# A minibinder against a Rhodospirillum rubrum transcription activator

The starting design was a 63-residue minibinder that could not be placed reliably on its target, the effector-binding portion of a Rhodospirillum rubrum transcription activator.

Target sequence: MPALDVRPLPAMIFASLRHIGPYGEAGETFRKITDWAVSEGVMTPETQILGLSYDDPKTTPAEILRYDACVTLKTPVALPPGMQLMALPACSWVMMTHKGPYETMGETFTKLYAALAEHPTLVPIATGAIEIYVNDPATTAPADLITELGVAVLEGADGF

Starting design: MFISLDELLEKYMEEDDDLDEVVENAVEELIEKFGLEDDEEYEEEFREVFEELKDRFEKKKKR

This is the structural model for those sequences.
């Protein structure tokens, strides 16, 4: 059995901007929220750029897929209309690194969900999937892009 | 579960006739979910955000 990367992540707060439609079309939404974050001076070296996907594209029509483009925050602040302040409590995540173009992320998610389905004690939480964008697409060749993909889990609710 | 602070506040705004308690209920649920019961600085920051959201929500209802 290949070892899954299970990480406890701390509680997070983040600004989010909702994208409705095909997940691959979220680039403009990311540009909007990152431009906001820069202009407001909320970017720090610890800031993470992340995406949250809430629907299965195999079973949900593409035009209603829900995706949040997110920027983590050091402290909670009130946001302009159209953005939501989100919080995620501390929990465990099964993580899998995707190296390569964003267009091939689905292959890595398939591996992650397959490994999770075979795991004896991890149970996915219905919180959606997370994509943490480690390096900047503006300065990184597509083959060298690094994205950390994750699904929130509970460790054997019956066994723990 | 991801928690939208707007939605959390709206839940208490719709469930509770006592608007003075709405912010405290939302803060309490959030602090409990984050395990921050002993961190007054974070608690006050969340309270300030919820007060601003409450004011915006009240203005929307008056349109």

All structures and outcomes here were computed from predicted complexes, and none was measured. Each variant was made from, and compared with, the best design up to that point, called the working design. Mutations always refer to the binder.

## The N-terminal loop and the helices

With Ile3Lys + Phe46Asp + Glu52Gln, the binder was expected to bind less tightly. The mutations put charges in place of hydrophobic side chains in the N-terminal loop and third helix, and neutralized an acid in that helix. Neither design had a dependable placement, so contacts offered no explanation.

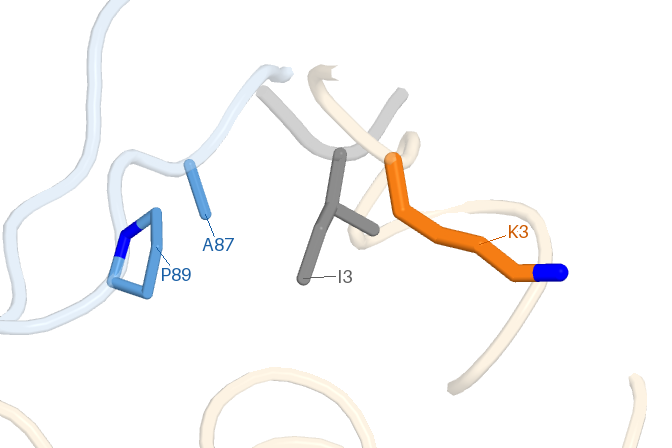
Ile3Lys near target Ala87 and Pro89, with the old side chain in gray, the new one in orange and target residues in blue. Here and below, any dashes link polar atoms that lie close in one sampled model; the discussion ignores those that don't recur across predictions.

According to the prediction, Met1Leu made the binder better at holding the target. The complex became well defined, with Leu1 lying against target Leu88, Pro89 and Thr127. The branched, less flexible leucine may have settled more readily on this largely nonpolar patch. This became the working design.

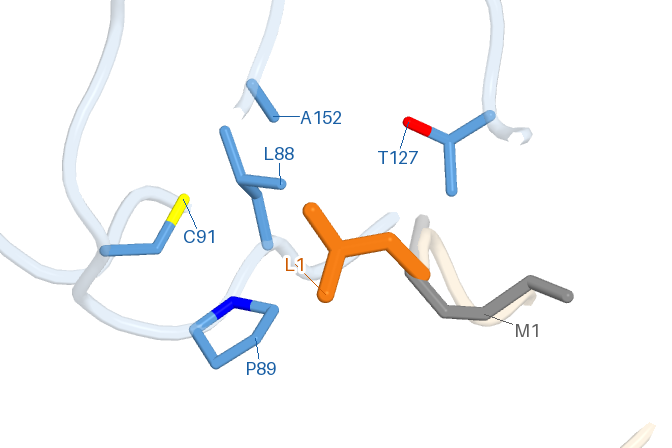
Met1Leu with target Leu88, Pro89, Cys91, Thr127 and Ala152.

Predicted binding with Glu7Val + Arg56Glu went down sharply, and the placement became uncertain again. Glu7, in the first helix, had only grazed target Gln84, while Arg56, in the third, had hydrogen-bonded to the backbone of target Leu79. Glutamate cannot donate such a bond, though neither mutation was tested alone.

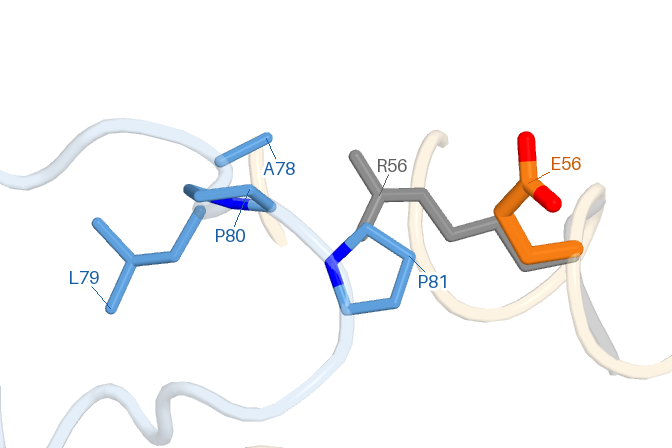
Arg56Glu, overlaid on the earlier design's pose, with target Ala78, Leu79, Pro80 and Pro81.

With Phe34Leu + Glu45Ala, the binder was expected to bind more tightly. In the second helix, Leu34 kept target Ala87 and Pro89 and exchanged Leu88 for Ala11. In the third, Ala45 kept target Pro76 but let go of Thr75. Smaller side chains may have let the binder settle closer, since its Ile3 now reached target Pro89 and its Ser4 met target Gln84 and Met86. Both mutations were carried forward.

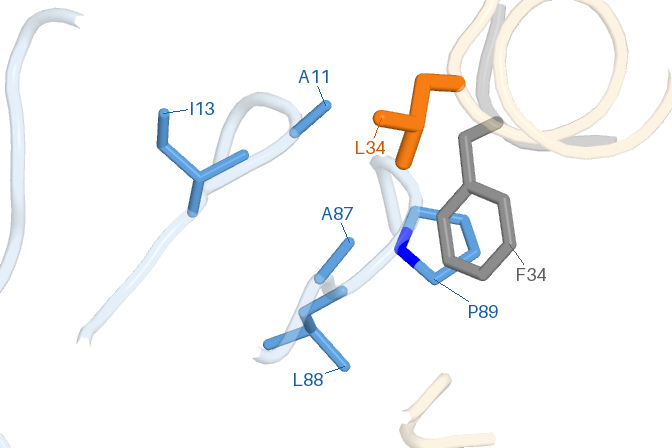
Phe34Leu with target Ala11, Ile13, Ala87, Leu88 and Pro89.

## Along the target's Gln84–Leu88 strand

According to the prediction, Leu5Arg + Arg56Gln made the binder much worse at holding the target. Arg5, in the first helix, kept the backbone hydrogen bond to target Leu85 but lost Met86, and Gln56 no longer reached target Leu79. A charge beside nonpolar residues, the missing bond, or both could have been responsible.

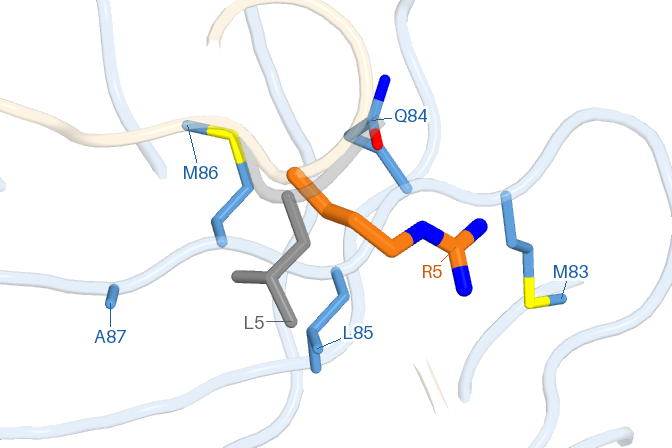
Leu5Arg with target Met83 through Ala87.

Modelled binding with Ser4Asn + Val49Gly + Arg56Ile went down. Hydrogen bonds from binder positions 4 and 56 to target Gln84 and Leu79 disappeared. Val49 had covered target Pro76, Val77 and Leu85, whereas glycine merely brushed Pro76. Removing that side chain plausibly left a gap and loosened the third helix, but its share of the loss was unknown.

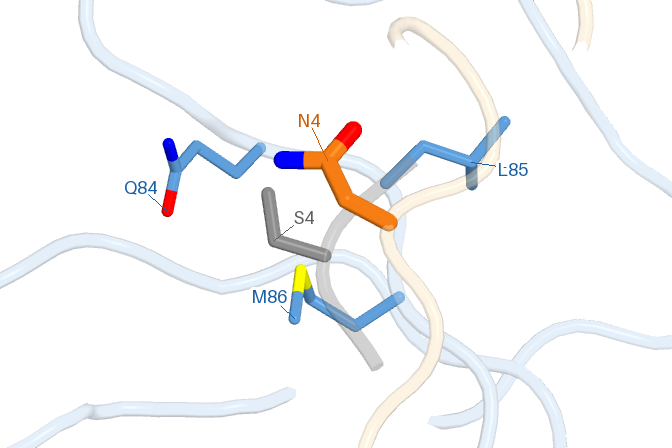
Ser4Asn with target Gln84, Leu85 and Met86.

With Leu5Ala, the binder was expected to bind about as tightly, and the working design stayed unchanged. Alanine lost target Met86 but preserved the packing and backbone bond with Leu85, which binder Phe46 now also touched. A large side chain therefore seemed unnecessary at position 5.

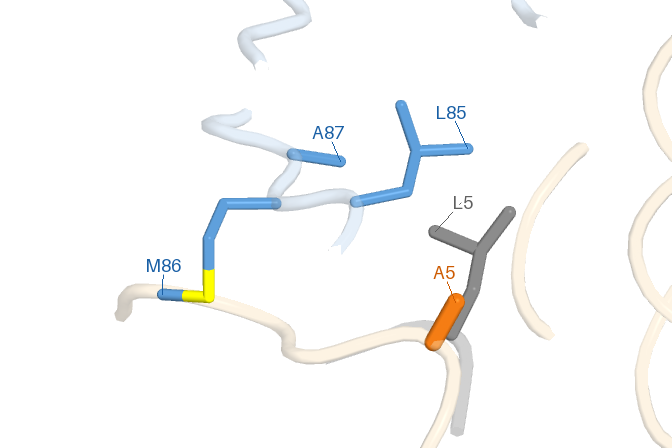
Leu5Ala with target Leu85, Met86 and Ala87.

According to the prediction, Ile3Gln weakened the binder's hold. The backbone hydrogen bond to target Ala87 survived, but the packing against Ala87 and Pro89 did not. A polar amide was apparently a poor substitute for a branched hydrocarbon on this surface.

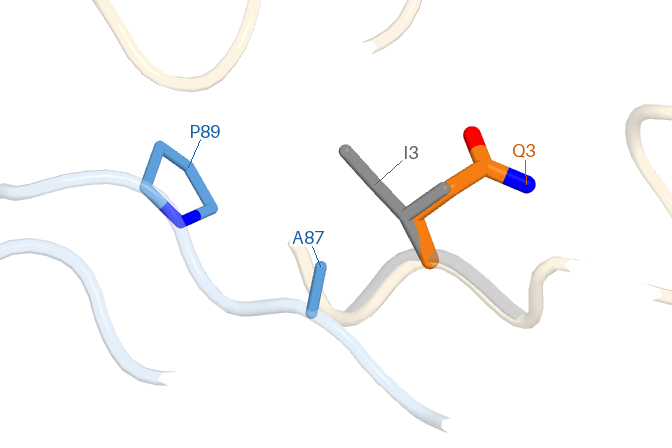
Ile3Gln with target Ala87 and Pro89.

## The second helix

Computed binding with Leu34Tyr went down. Tyrosine touched target Ala87, Leu88 and Pro89, as phenylalanine had, and gave up Ala11. Binder Ile3 lost target Pro89, and binder Tyr42 lost its hydrogen bond to the target's Lys74 backbone, suggesting that the ring displaced other parts of the interface.

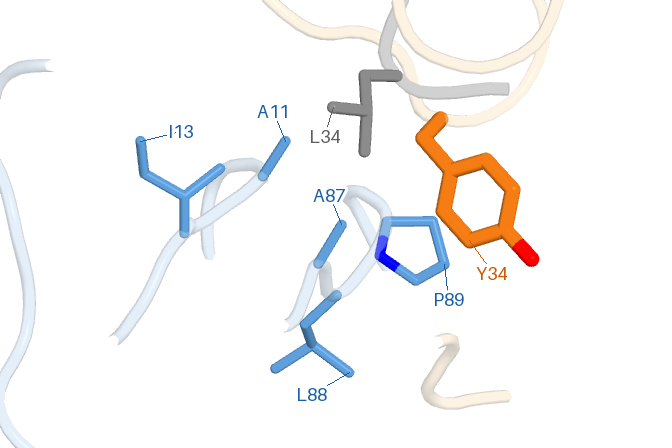
Leu34Tyr with target Ala11, Ile13, Ala87, Leu88 and Pro89.

With Leu30Arg, the binder was expected to bind far less tightly and could no longer be placed reliably. Leu30 had only skimmed target Ala87, so lost contact hardly explained the drop. The leucine may have supported the binder's own core, where a charge would be disruptive.

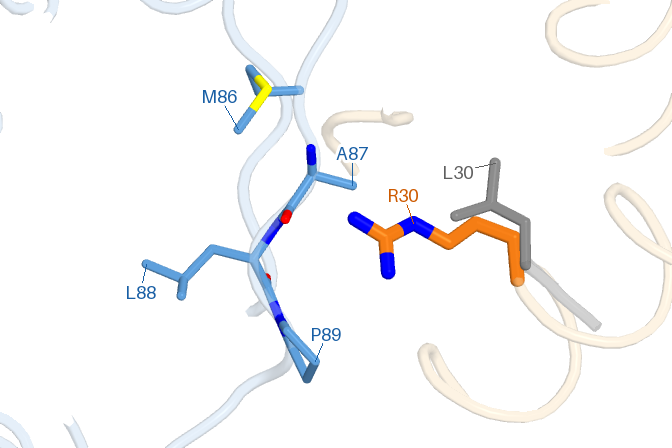
Leu30Arg, overlaid on the earlier design's pose, with target Met86 through Pro89.

## The N-terminal loop and its neighbours

According to the prediction, Phe2Leu + Arg56Glu left the binder no better or worse at holding the target. Leu2 kept the ring's contacts with target Phe14, Leu52, Tyr54 and Leu88 and added Met86, while the hydrogen bonds to target Leu79 and Gln84 were lost. A gain may have offset a loss; either way, Arg56 was not indispensable here.

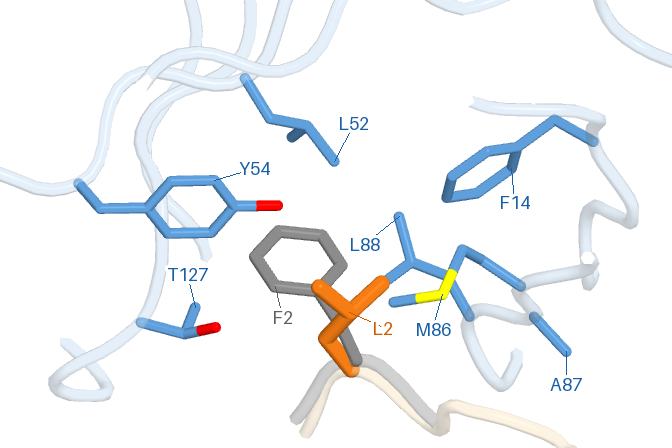
Phe2Leu with target Phe14, Leu52, Tyr54, Met86, Leu88 and Thr127.

Predicted binding with Phe2Leu + Leu5Ala went up. Leu2 again added target Met86, and this time its backbone hydrogen-bonded to target Thr127. Ala5 stayed on target Leu85. Since Leu5Ala alone had been neutral, the gain probably came from leucine's fit in the hydrophobic pocket or from the two mutations together. Both entered the working design.

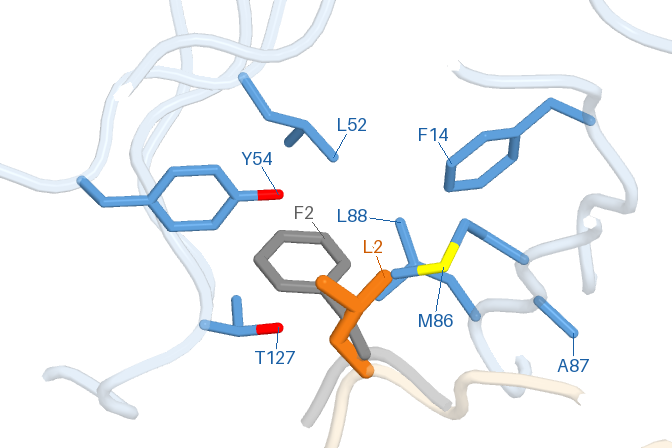
Phe2Leu with target Phe14, Leu52, Tyr54, Met86, Leu88 and Thr127.

With Ser4Asn alone, the binder was expected to bind about as tightly, and serine stayed. Both small polar side chains hydrogen-bonded to target Gln84 and rested against Met86, so they appeared interchangeable.

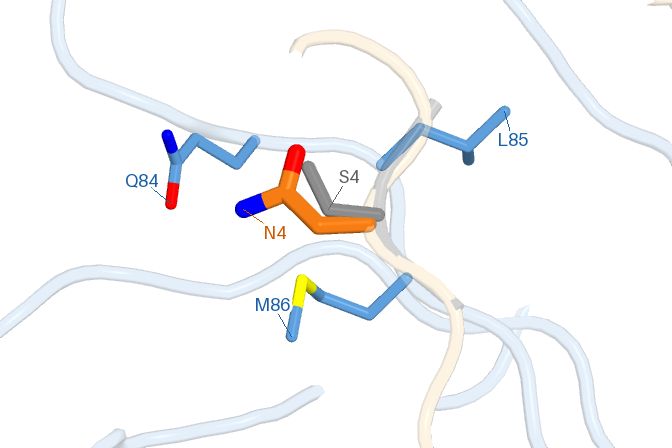
Ser4Asn with target Gln84, Leu85 and Met86.

According to the prediction, Leu1Tyr + Leu34Met made little difference to the binder's hold. Tyr1 kept target Pro89 and Thr127 and traded Leu88 for Cys91 and Ile125. Met34 spread from target Ala87 onto Leu88 and Pro89. The wider coverage brought no net benefit, and neither mutation was kept.

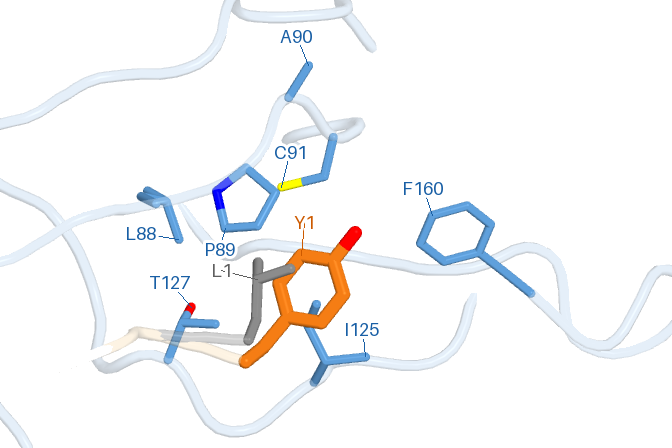
Leu1Tyr with target Leu88, Pro89, Cys91, Ile125 and Thr127.

Modelled binding with Leu1Glu + Leu2Met stayed put, as did the working design. Glu1 made only glancing contacts. Met2 occupied most of the pocket but lost target Tyr54 and the bond to Thr127, while binder Ile3 regained packing on target Ala87. The contacts did not fully explain this tolerance.

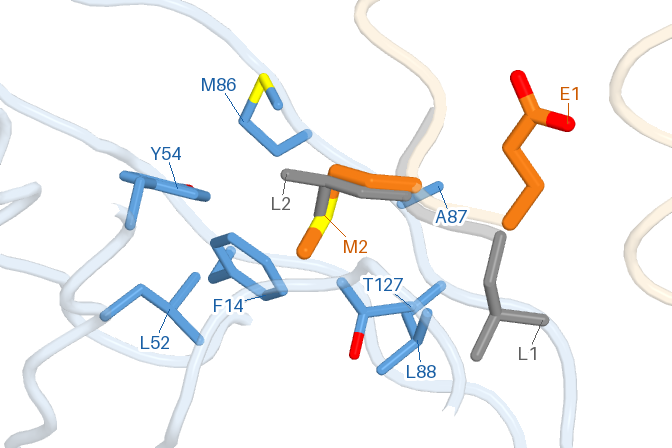
Leu2Met and Leu1Glu with target Phe14, Leu52, Tyr54, Met86, Leu88 and Thr127.

## The third helix and the edges of the site

With Ser4Asn + Tyr42Met + Lys54Arg, the binder was expected to bind more tightly. Asn4 kept serine's contacts, and binder position 54 had no lasting target contact before or after. Met42 retained target Pro76 but gave up Ile13, Thr75 and the bond to Lys74. The earlier neutral result for Ser4Asn hinted at the other mutations, though the contacts gave no clear reason for the gain. All three were carried forward.

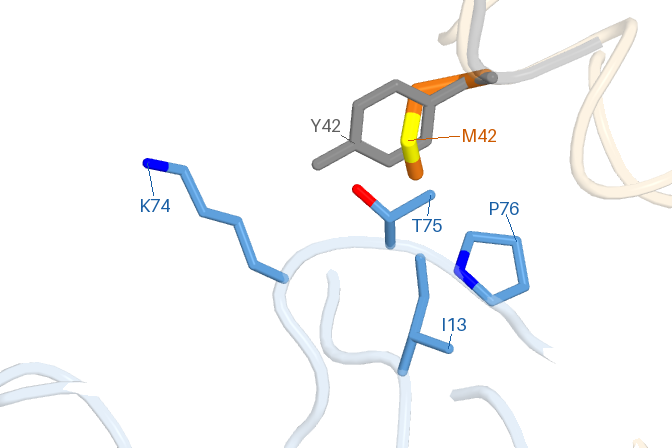
Tyr42Met with target Ile13, Lys74, Thr75 and Pro76.

According to the prediction, Leu1Pro + Lys33Glu + Arg56Trp made the binder far worse at holding the target. Pro1 kept leucine's partners, Glu33 in the second helix lost a faint touch on target Pro89, and Trp56 left target Leu79 for Pro76 and Leu85. The binder shifted, breaking its bonds from Leu2 to target Thr127 and from Asn4 to target Gln84. The bulky tryptophan may have driven the movement, but it was not tested alone.

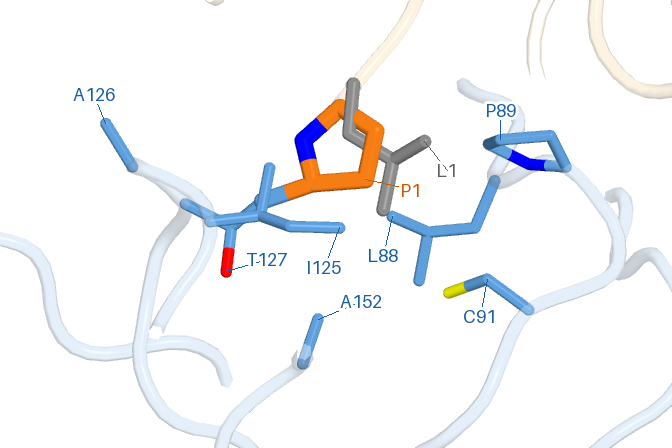
Leu1Pro with target Leu88, Pro89, Cys91, Ile125 and Thr127.

## The whole interface

The best design carried Met1Leu + Phe2Leu + Ser4Asn + Leu5Ala + Phe34Leu + Tyr42Met + Glu45Ala + Lys54Arg. It had a confidently modelled interface and was predicted to bind far better than the start.

Final design: LLINADELLEKYMEEDDDLDEVVENAVEELIEKLGLEDDEEMEEAFREVFEELRDRFEKKKKR

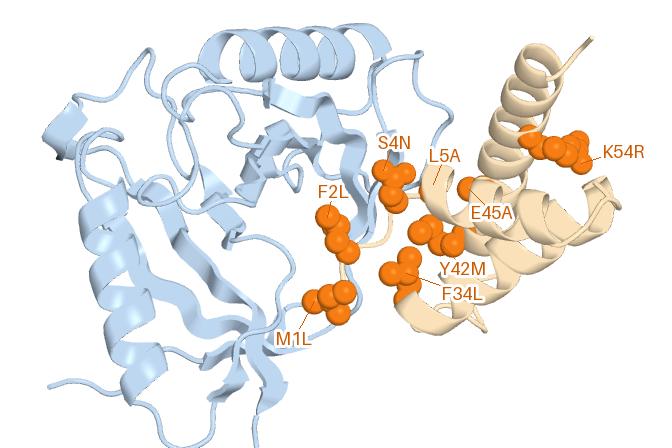
The final complex, with the target in pale blue, the binder in pale orange and side chains that differ from the start as orange spheres.

The predictions favored an N-terminal segment running along the target's strand, with backbone hydrogen bonds from binder positions 3 and 5 to target Ala87 and Leu85. Position 2 suited leucine in the pocket of target Phe14, Leu52, Tyr54, Met86 and Leu88. Position 3 did better with isoleucine than glutamine against target Pro89. Leucine beat methionine at position 1, although tyrosine and glutamate were tolerated in combinations. Serine or asparagine served at position 4, and alanine sufficed at 5.

On the helices, the favored design put leucine at 34, over target Ala11 and Ala87, and gathered nonpolar Met42, Ala45, Phe46 and Val49 around target Pro76. Its Arg56 donated a hydrogen bond to the target's Leu79 backbone, and no variant replacing it improved predicted binding.

The predictions argued most directly against glutamine at 3, arginine at 30 and tyrosine at 34. Arginine at 5, aspartate at 46, glycine at 49 and tryptophan at 56 also looked worth avoiding, though each was tested only alongside other mutations.